# Side-chain substitutions in a minibinder against the restriction alleviation protein Lar

The surface covered by this 94-residue minibinder on Lar, a restriction alleviation protein from Actinomycetota, had three parts: an exposed β-strand edge, the start of a helix bearing a tryptophan and an aspartate, and a long neighbouring loop. In the starting design, the binder's first strand paired with that edge, its second helix lay against the tryptophan, and its third helix reached across the target's sheet to the loop. All structures and effects on binding described here were computed, with none measured in a laboratory.

Target sequence: MAFAVARTWDEAQLYLELHPCPDCGSVDAPWEQALVQVDGDLASSYAAICPGCSAEREYLFGLPAHETPVRGWPTFGGPEPSEILDAGQWMDVADTAAAAVPTDPVEAGRVLAIAQAAVLEVIKFVPAGADAVPDDEFWTPQGQAVHAAEPGRFRLDRLLVTRDVYAELAGEISETGAS

Starting binder sequence: SRRNRGEEDVLTPAQSRDLIRFFQDHLSVANRERLLELGAVVTYPILEGGIVRVDVPEENADEAREILEEFFRRFLEERGLPPAAVELLIKRRR

Each design made one substitution in the incumbent, the best binder up to that point, and was compared with it.

## Design 1: R21N

R21, on the binder's second helix, was replaced by asparagine. The arginine had rested against target W9, formed a salt bridge with D10 and hydrogen-bonded to the backbone of G72. The R21N variant was predicted to bind the target far worse than the starting design, which remained the incumbent. No reliable pose emerged. Asparagine is neutral and much shorter, so it probably could neither pair with the acid nor reach the loop.

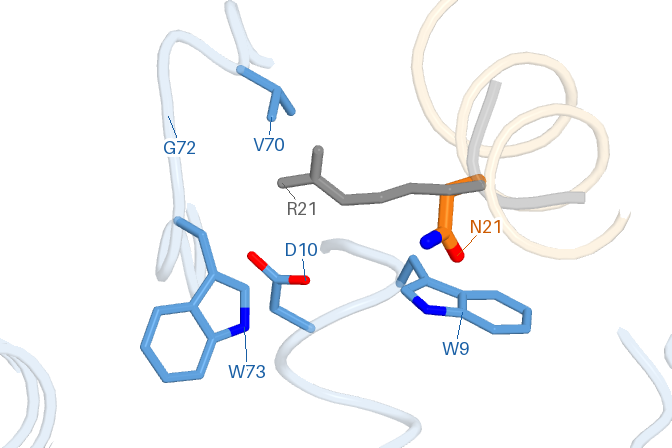
R21N overlaid on the incumbent's pose, with the old side chain in gray, the new one in orange, and target W9, D10 and G72 among the residues in blue. Dashes in these pictures mark polar contacts in a single prediction; the discussion ignores those that don't recur across predictions.

## Design 2: R21I

Isoleucine was next put in place of the arginine that linked target W9, D10 and G72. Binding-wise, the variant was predicted to be severely impaired, and its position on the target was uncertain. Isoleucine offers hydrocarbon to a tryptophan, but its side chain makes no salt bridge or hydrogen bond, which suggested that the arginine's polar tip mattered.

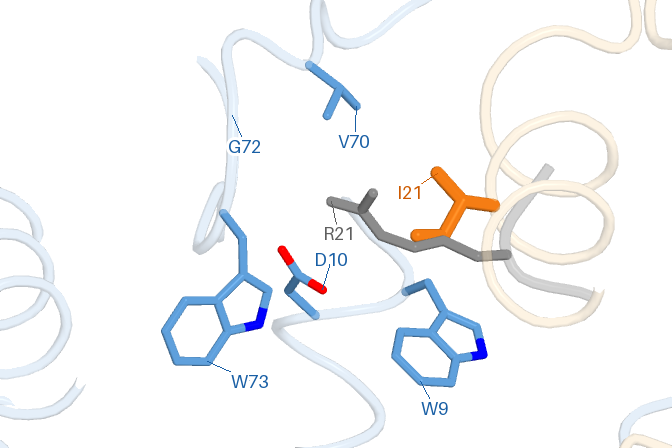
R21I with target W9, D10, V70, G72 and W73.

## Design 3: D25R

Binder D25, one helical turn beyond R21, became arginine. The aspartate had sat against target T8 and V70 and hydrogen-bonded to the backbone of W9. The computed interface was far poorer than the incumbent's, with no dependable binding mode. A small carboxylate suits the exposed amides at the start of a helix; arginine likely brought too much length and the wrong charge.

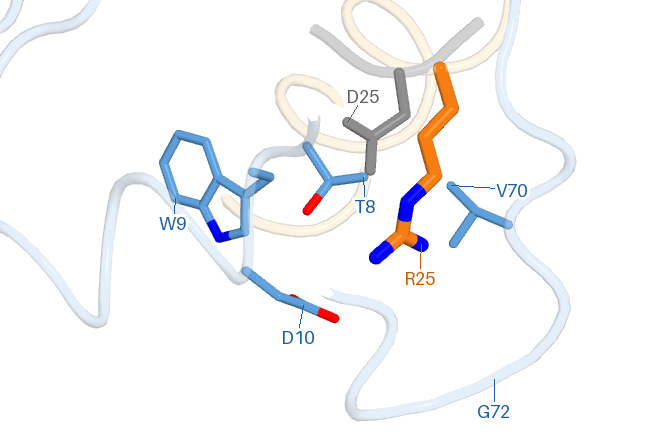
D25R superimposed on the incumbent's pose, beside target T8, W9 and V70.

## Design 4: Y44E

Y44, in the binder's first strand, was changed to glutamate. The tyrosine had made a main-chain hydrogen bond with target Q33 and also leaned on that residue. According to the structural model, Y44E greatly decreased binding. The complex was too uncertain to read contacts from. Glutamate favors strands less than tyrosine does, and its charge may have been unwelcome near target E32.

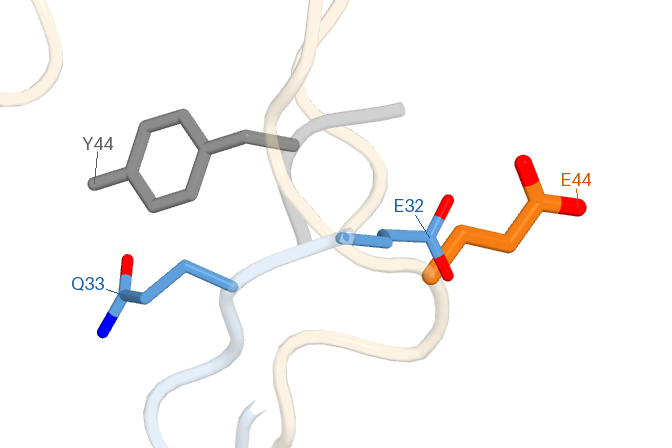
Y44E laid onto the incumbent's pose, with target E32 and Q33.

## Design 5: R21M

Methionine, long and flexible, replaced binder R21 at its site among target W9, D10 and G72. In this model, R21M appeared to leave the binder much worse at binding, without a settled pose. Methionine roughly mimics the aliphatic stem of arginine, so the stem alone was apparently insufficient.

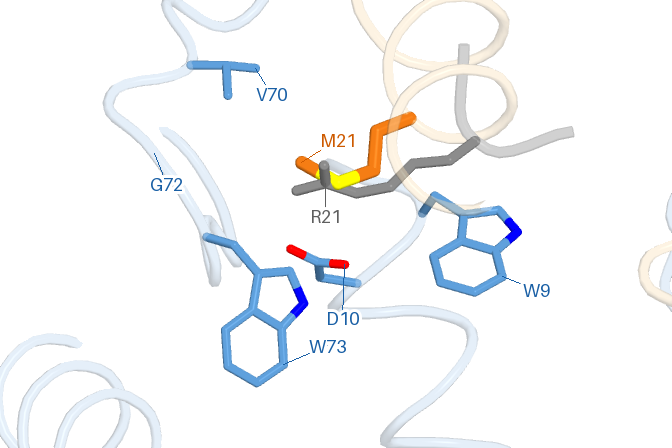
R21M beside target W9, D10, V70, G72 and W73.

## Design 6: F23K

F23, on the binder's second helix, had lain against target L35 and was exchanged for lysine. The F23K variant was expected to bind far worse, and it could not be placed with confidence. The likely cost was putting a charge where an aromatic ring had covered a nonpolar part of the target's strand.

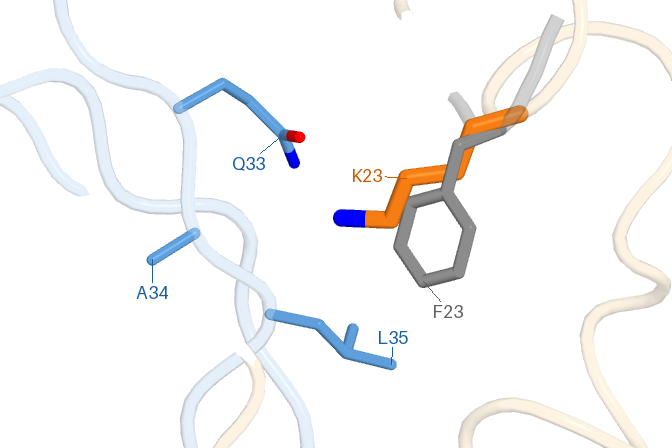
F23K overlaid on the incumbent's pose, with target Q33, A34 and L35.

## Design 7: R32K

Lysine replaced R32 on the binder's third helix. The arginine had contacted target L42 and L63 and hydrogen-bonded to the backbone of P64. Predicted binding was badly impaired, and no trustworthy complex was obtained. Since the positive charge was retained, the site probably depended on the flat shape and hydrogen-bonding reach of the guanidinium group.

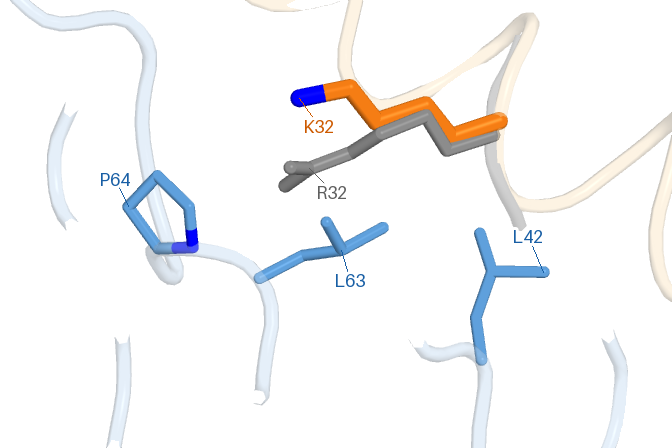
R32K with target L42, L63 and P64.

## Design 8: D25Y

Tyrosine took the place of binder D25, which had touched target T8 and V70 and bonded to the W9 backbone. The modelled interface ranked far below the incumbent's and had no well-defined geometry. As with arginine, a large side chain probably could not fit against the start of the target helix while preserving that hydrogen bond.

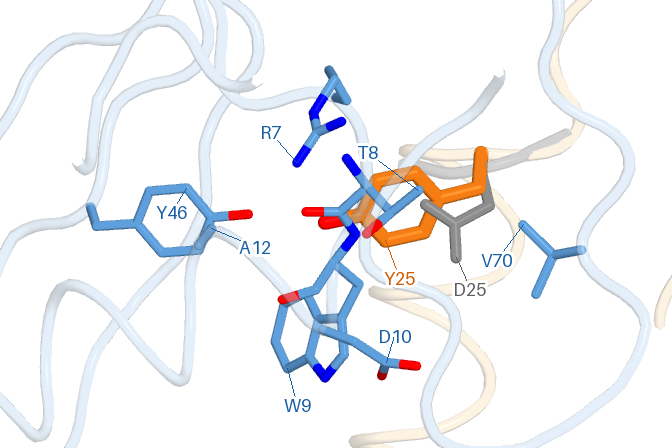
D25Y superimposed on the incumbent's pose, among target residues including T8, W9, Y46 and V70.

## Design 9: R21Y

Binder R21 became tyrosine, presenting an aromatic ring to the arginine's partners, target W9, D10 and G72. The structural model indicated a large decrease in binding and gave no convincing pose. Any ring contact with W9 evidently did not compensate. Asparagine, isoleucine, methionine and tyrosine all lack a positive charge to meet D10, the simplest shared explanation.

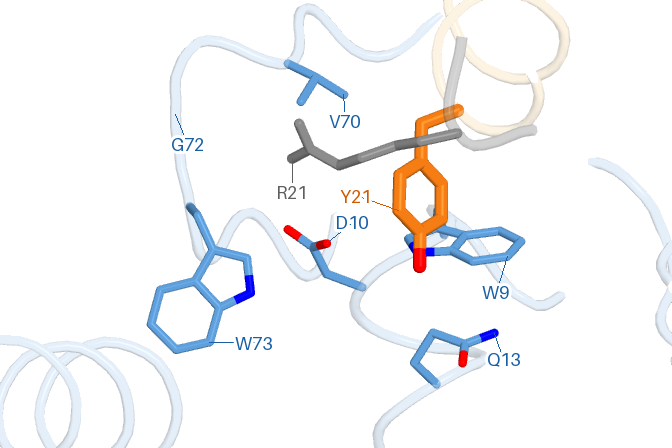
R21Y laid onto the incumbent's pose, near target W9, D10, G72 and W73.

## Design 10: V29A

V29, on the binder's third helix, was shortened to alanine. Its backbone had hydrogen-bonded to target E67. In this model, V29A appeared to make a much poorer binder, with no secure placement. Alanine retains the same backbone groups, so that contact did not explain the loss; the valine may have helped to seat the helix.

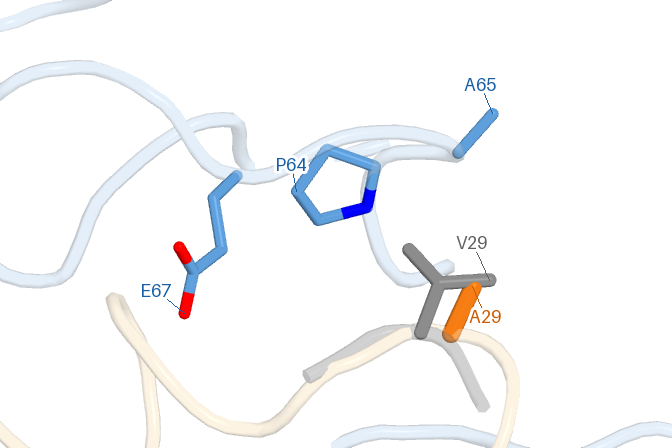
V29A with target P64, A65 and E67.

## Design 11: V41T

Threonine replaced V41 in the binder's first strand, where the valine had only grazed target L35 and V36. The V41T variant was predicted to bind better, and it succeeded the starting design as the incumbent. T41 now packed against target V36. Threonine keeps the β-branched shape that suits a strand, and its hydroxyl may have been more comfortable at a partly exposed position.

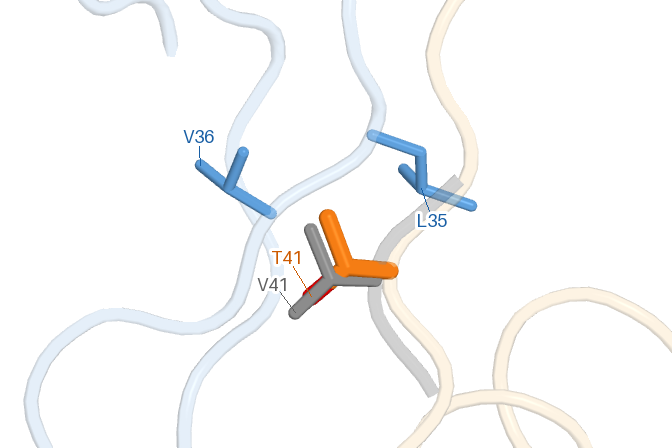
V41T beside target L35 and V36.

## Design 12: F23I

On the V41T background, isoleucine replaced binder F23, the ring lying on target L35. Binding-wise, the modelled variant was greatly impaired. I23 made no consistent contact with the target. Binder Q24 gained a hydrogen bond to target Y46, but binder R32 and L36 lost their packing against target L42 and D41, respectively. Together with F23K, this suggested that the position needed the ring's size as well as its hydrophobicity.

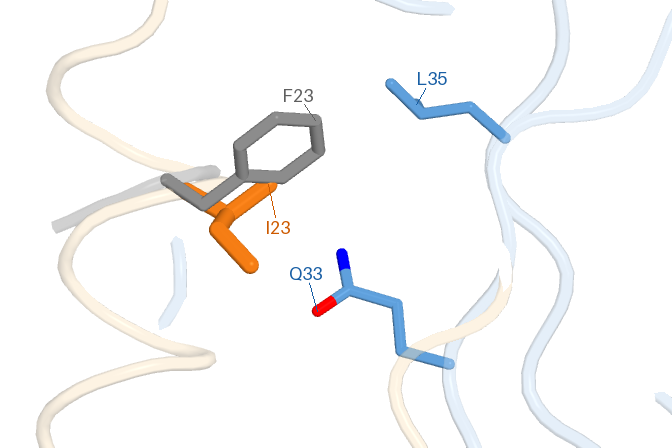
F23I with target Q33 and L35.

## Design 13: D25N

Binder D25, still against target T8, V70 and the W9 backbone, was changed to its neutral counterpart, asparagine. The predicted interface was worse than that of the V41T incumbent. N25 kept the hydrogen bond and the V70 contact but lost T8, and binder P45 came away from target E32. The penalty was milder than with arginine or tyrosine, consistent with a site that preferred both small size and negative charge.

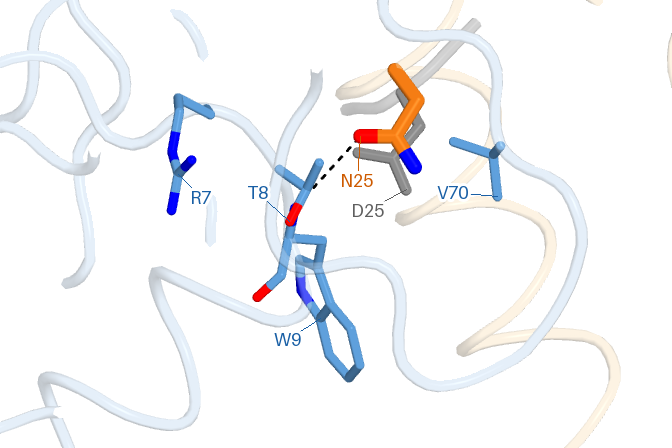
D25N with target R7, T8, W9 and V70.

## Design 14: Y44I

Isoleucine replaced binder Y44, whose only steady contact in the incumbent was the main-chain hydrogen bond with target Q33. According to the structural model, Y44I greatly increased binding, and V41T/Y44I became the incumbent.

I44 kept the same bond, and the changes lay elsewhere. Binder Q24 gained hydrogen bonds to target Q33 and Y46, and binder I46 settled against target P30, while binder P45 lost its contact with E32. Unlike tyrosine or glutamate, isoleucine is β-branched; it plausibly steadied the paired strand and, being smaller than the ring, let the neighbouring helix sit closer.

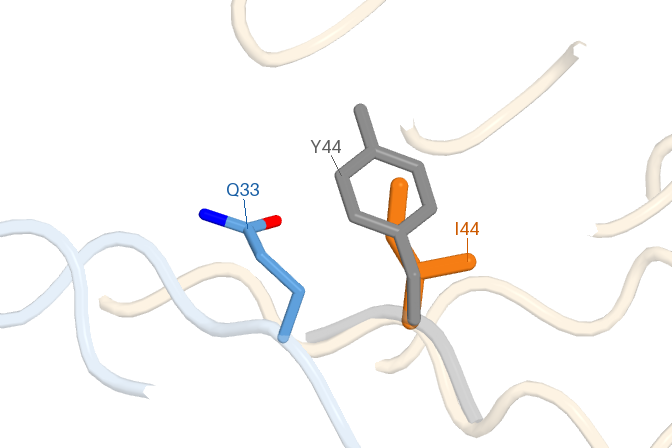
Y44I beside target Q33.

## Design 15: I20Q

I20, on the binder's second helix, had packed against target W9 and Q33 and was changed to glutamine. In this model, I20Q appeared to leave the binder better at binding, making I20Q/V41T/Y44I the incumbent.

Q20 retained both packing contacts and added hydrogen bonds to W9, to the backbone of target W31 and, through its own backbone, to Q33. Binder Q24 gained contact with target T8, and binder P45 and E48 approached target E32, the latter bringing like charges together. Target Q33 lost its packing with binder F23 and its hydrogen bond with Q24. The net benefit probably came from satisfying polar groups that isoleucine could only cover.

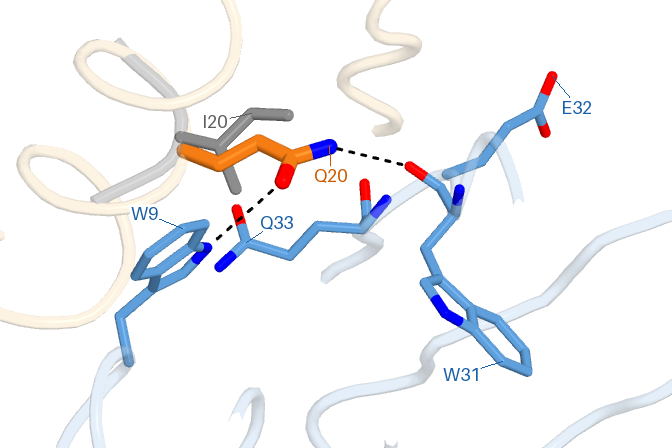
I20Q with target W9, W31, E32 and Q33.

## Design 16: A40E

Glutamate replaced A40, a binder loop residue in marginal contact with target L35 and Q37. The A40E variant was predicted to bind worse and was not kept. E40 remained just as peripheral, while binder I46 lost contact with target P30 and binder E48 moved away from target E32. The local contacts offered no clear reason, though the distant changes hinted at a shift of the strand.

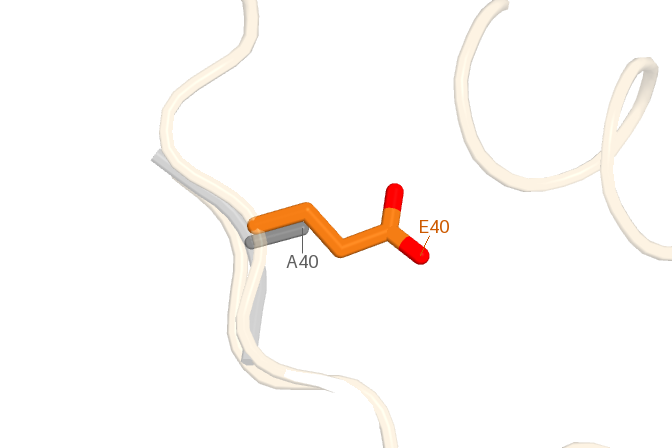
A40E, with no target residue near enough to be drawn.

## Design 17: S28N

S28, in the loop before the binder's third helix, had only brushed target E67 and was changed to asparagine. Predicted binding was essentially unchanged, so the incumbent stood. N28 made the same glancing contact, as might be expected when one small polar residue replaces another at the rim.

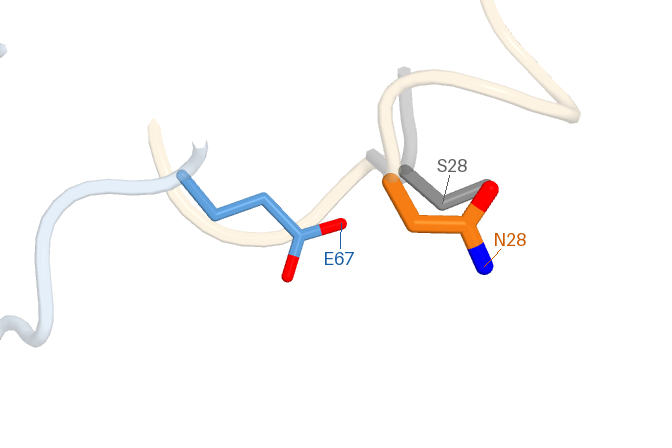
S28N beside target E67.

## Design 18: R17L

Leucine replaced R17, which had rested on target W9 from the binder's second helix. The computed interface was about equal to the incumbent's, and the arginine was retained. L17 also lay against W9, suggesting that this position supplied mainly nonpolar contact and had little need of a charge.

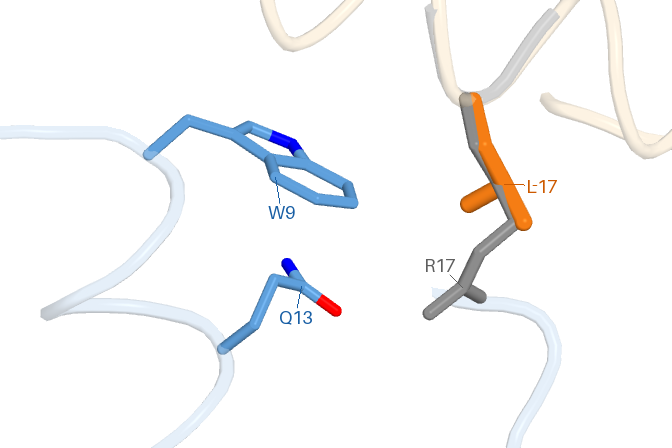
R17L with target W9 and Q13.

## The best design and what the target favors

The best design was I20Q/V41T/Y44I, which had a confidently modelled interface and was predicted to bind far better than the start.

Final binder sequence: SRRNRGEEDVLTPAQSRDLQRFFQDHLSVANRERLLELGATVTIPILEGGIVRVDVPEENADEAREILEEFFRRFLEERGLPPAAVELLIKRRR

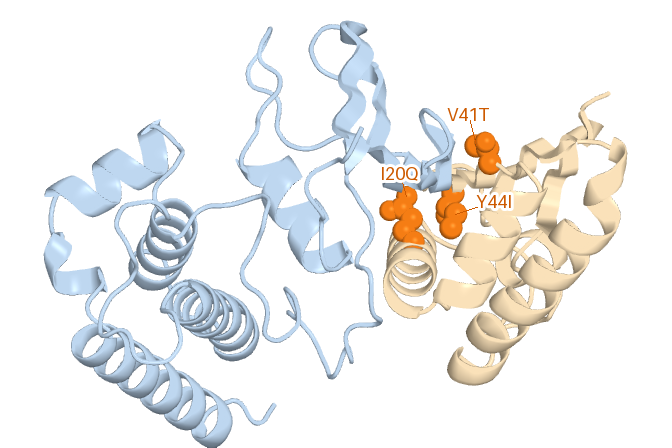
The final complex, with the target in pale blue, the binder in pale orange and the side chains of I20Q/V41T/Y44I as orange spheres.

Around target W9, the predictions favored side chains that both packed and made specific polar contacts. On the binder, that meant arginine at 21 to bridge target D10 and the G72 backbone, aspartate at 25 for the start of the target helix, and glutamine at 20 to bond with W9 and the W31 backbone. Binder Q24 also bonded to target S44 and Y46, although it was never varied.

Along the target's strand edge, the predictions favored backbone pairing through binder positions 42 and 44, with compact β-branched side chains: threonine at 41 and especially isoleucine at 44. The patch formed by target L35, L42 and L63 was best served by binder F23 and R32, and valine was preferred to alanine at binder position 29.

Binder positions 17 and 28 each tolerated the one alternative tried. By these predictions, the things to avoid were removing the charge at 21 or 25, adding bulk at 25, giving up the ring at 23, treating lysine as equivalent to arginine at 32, and placing glutamate at 40 or 44.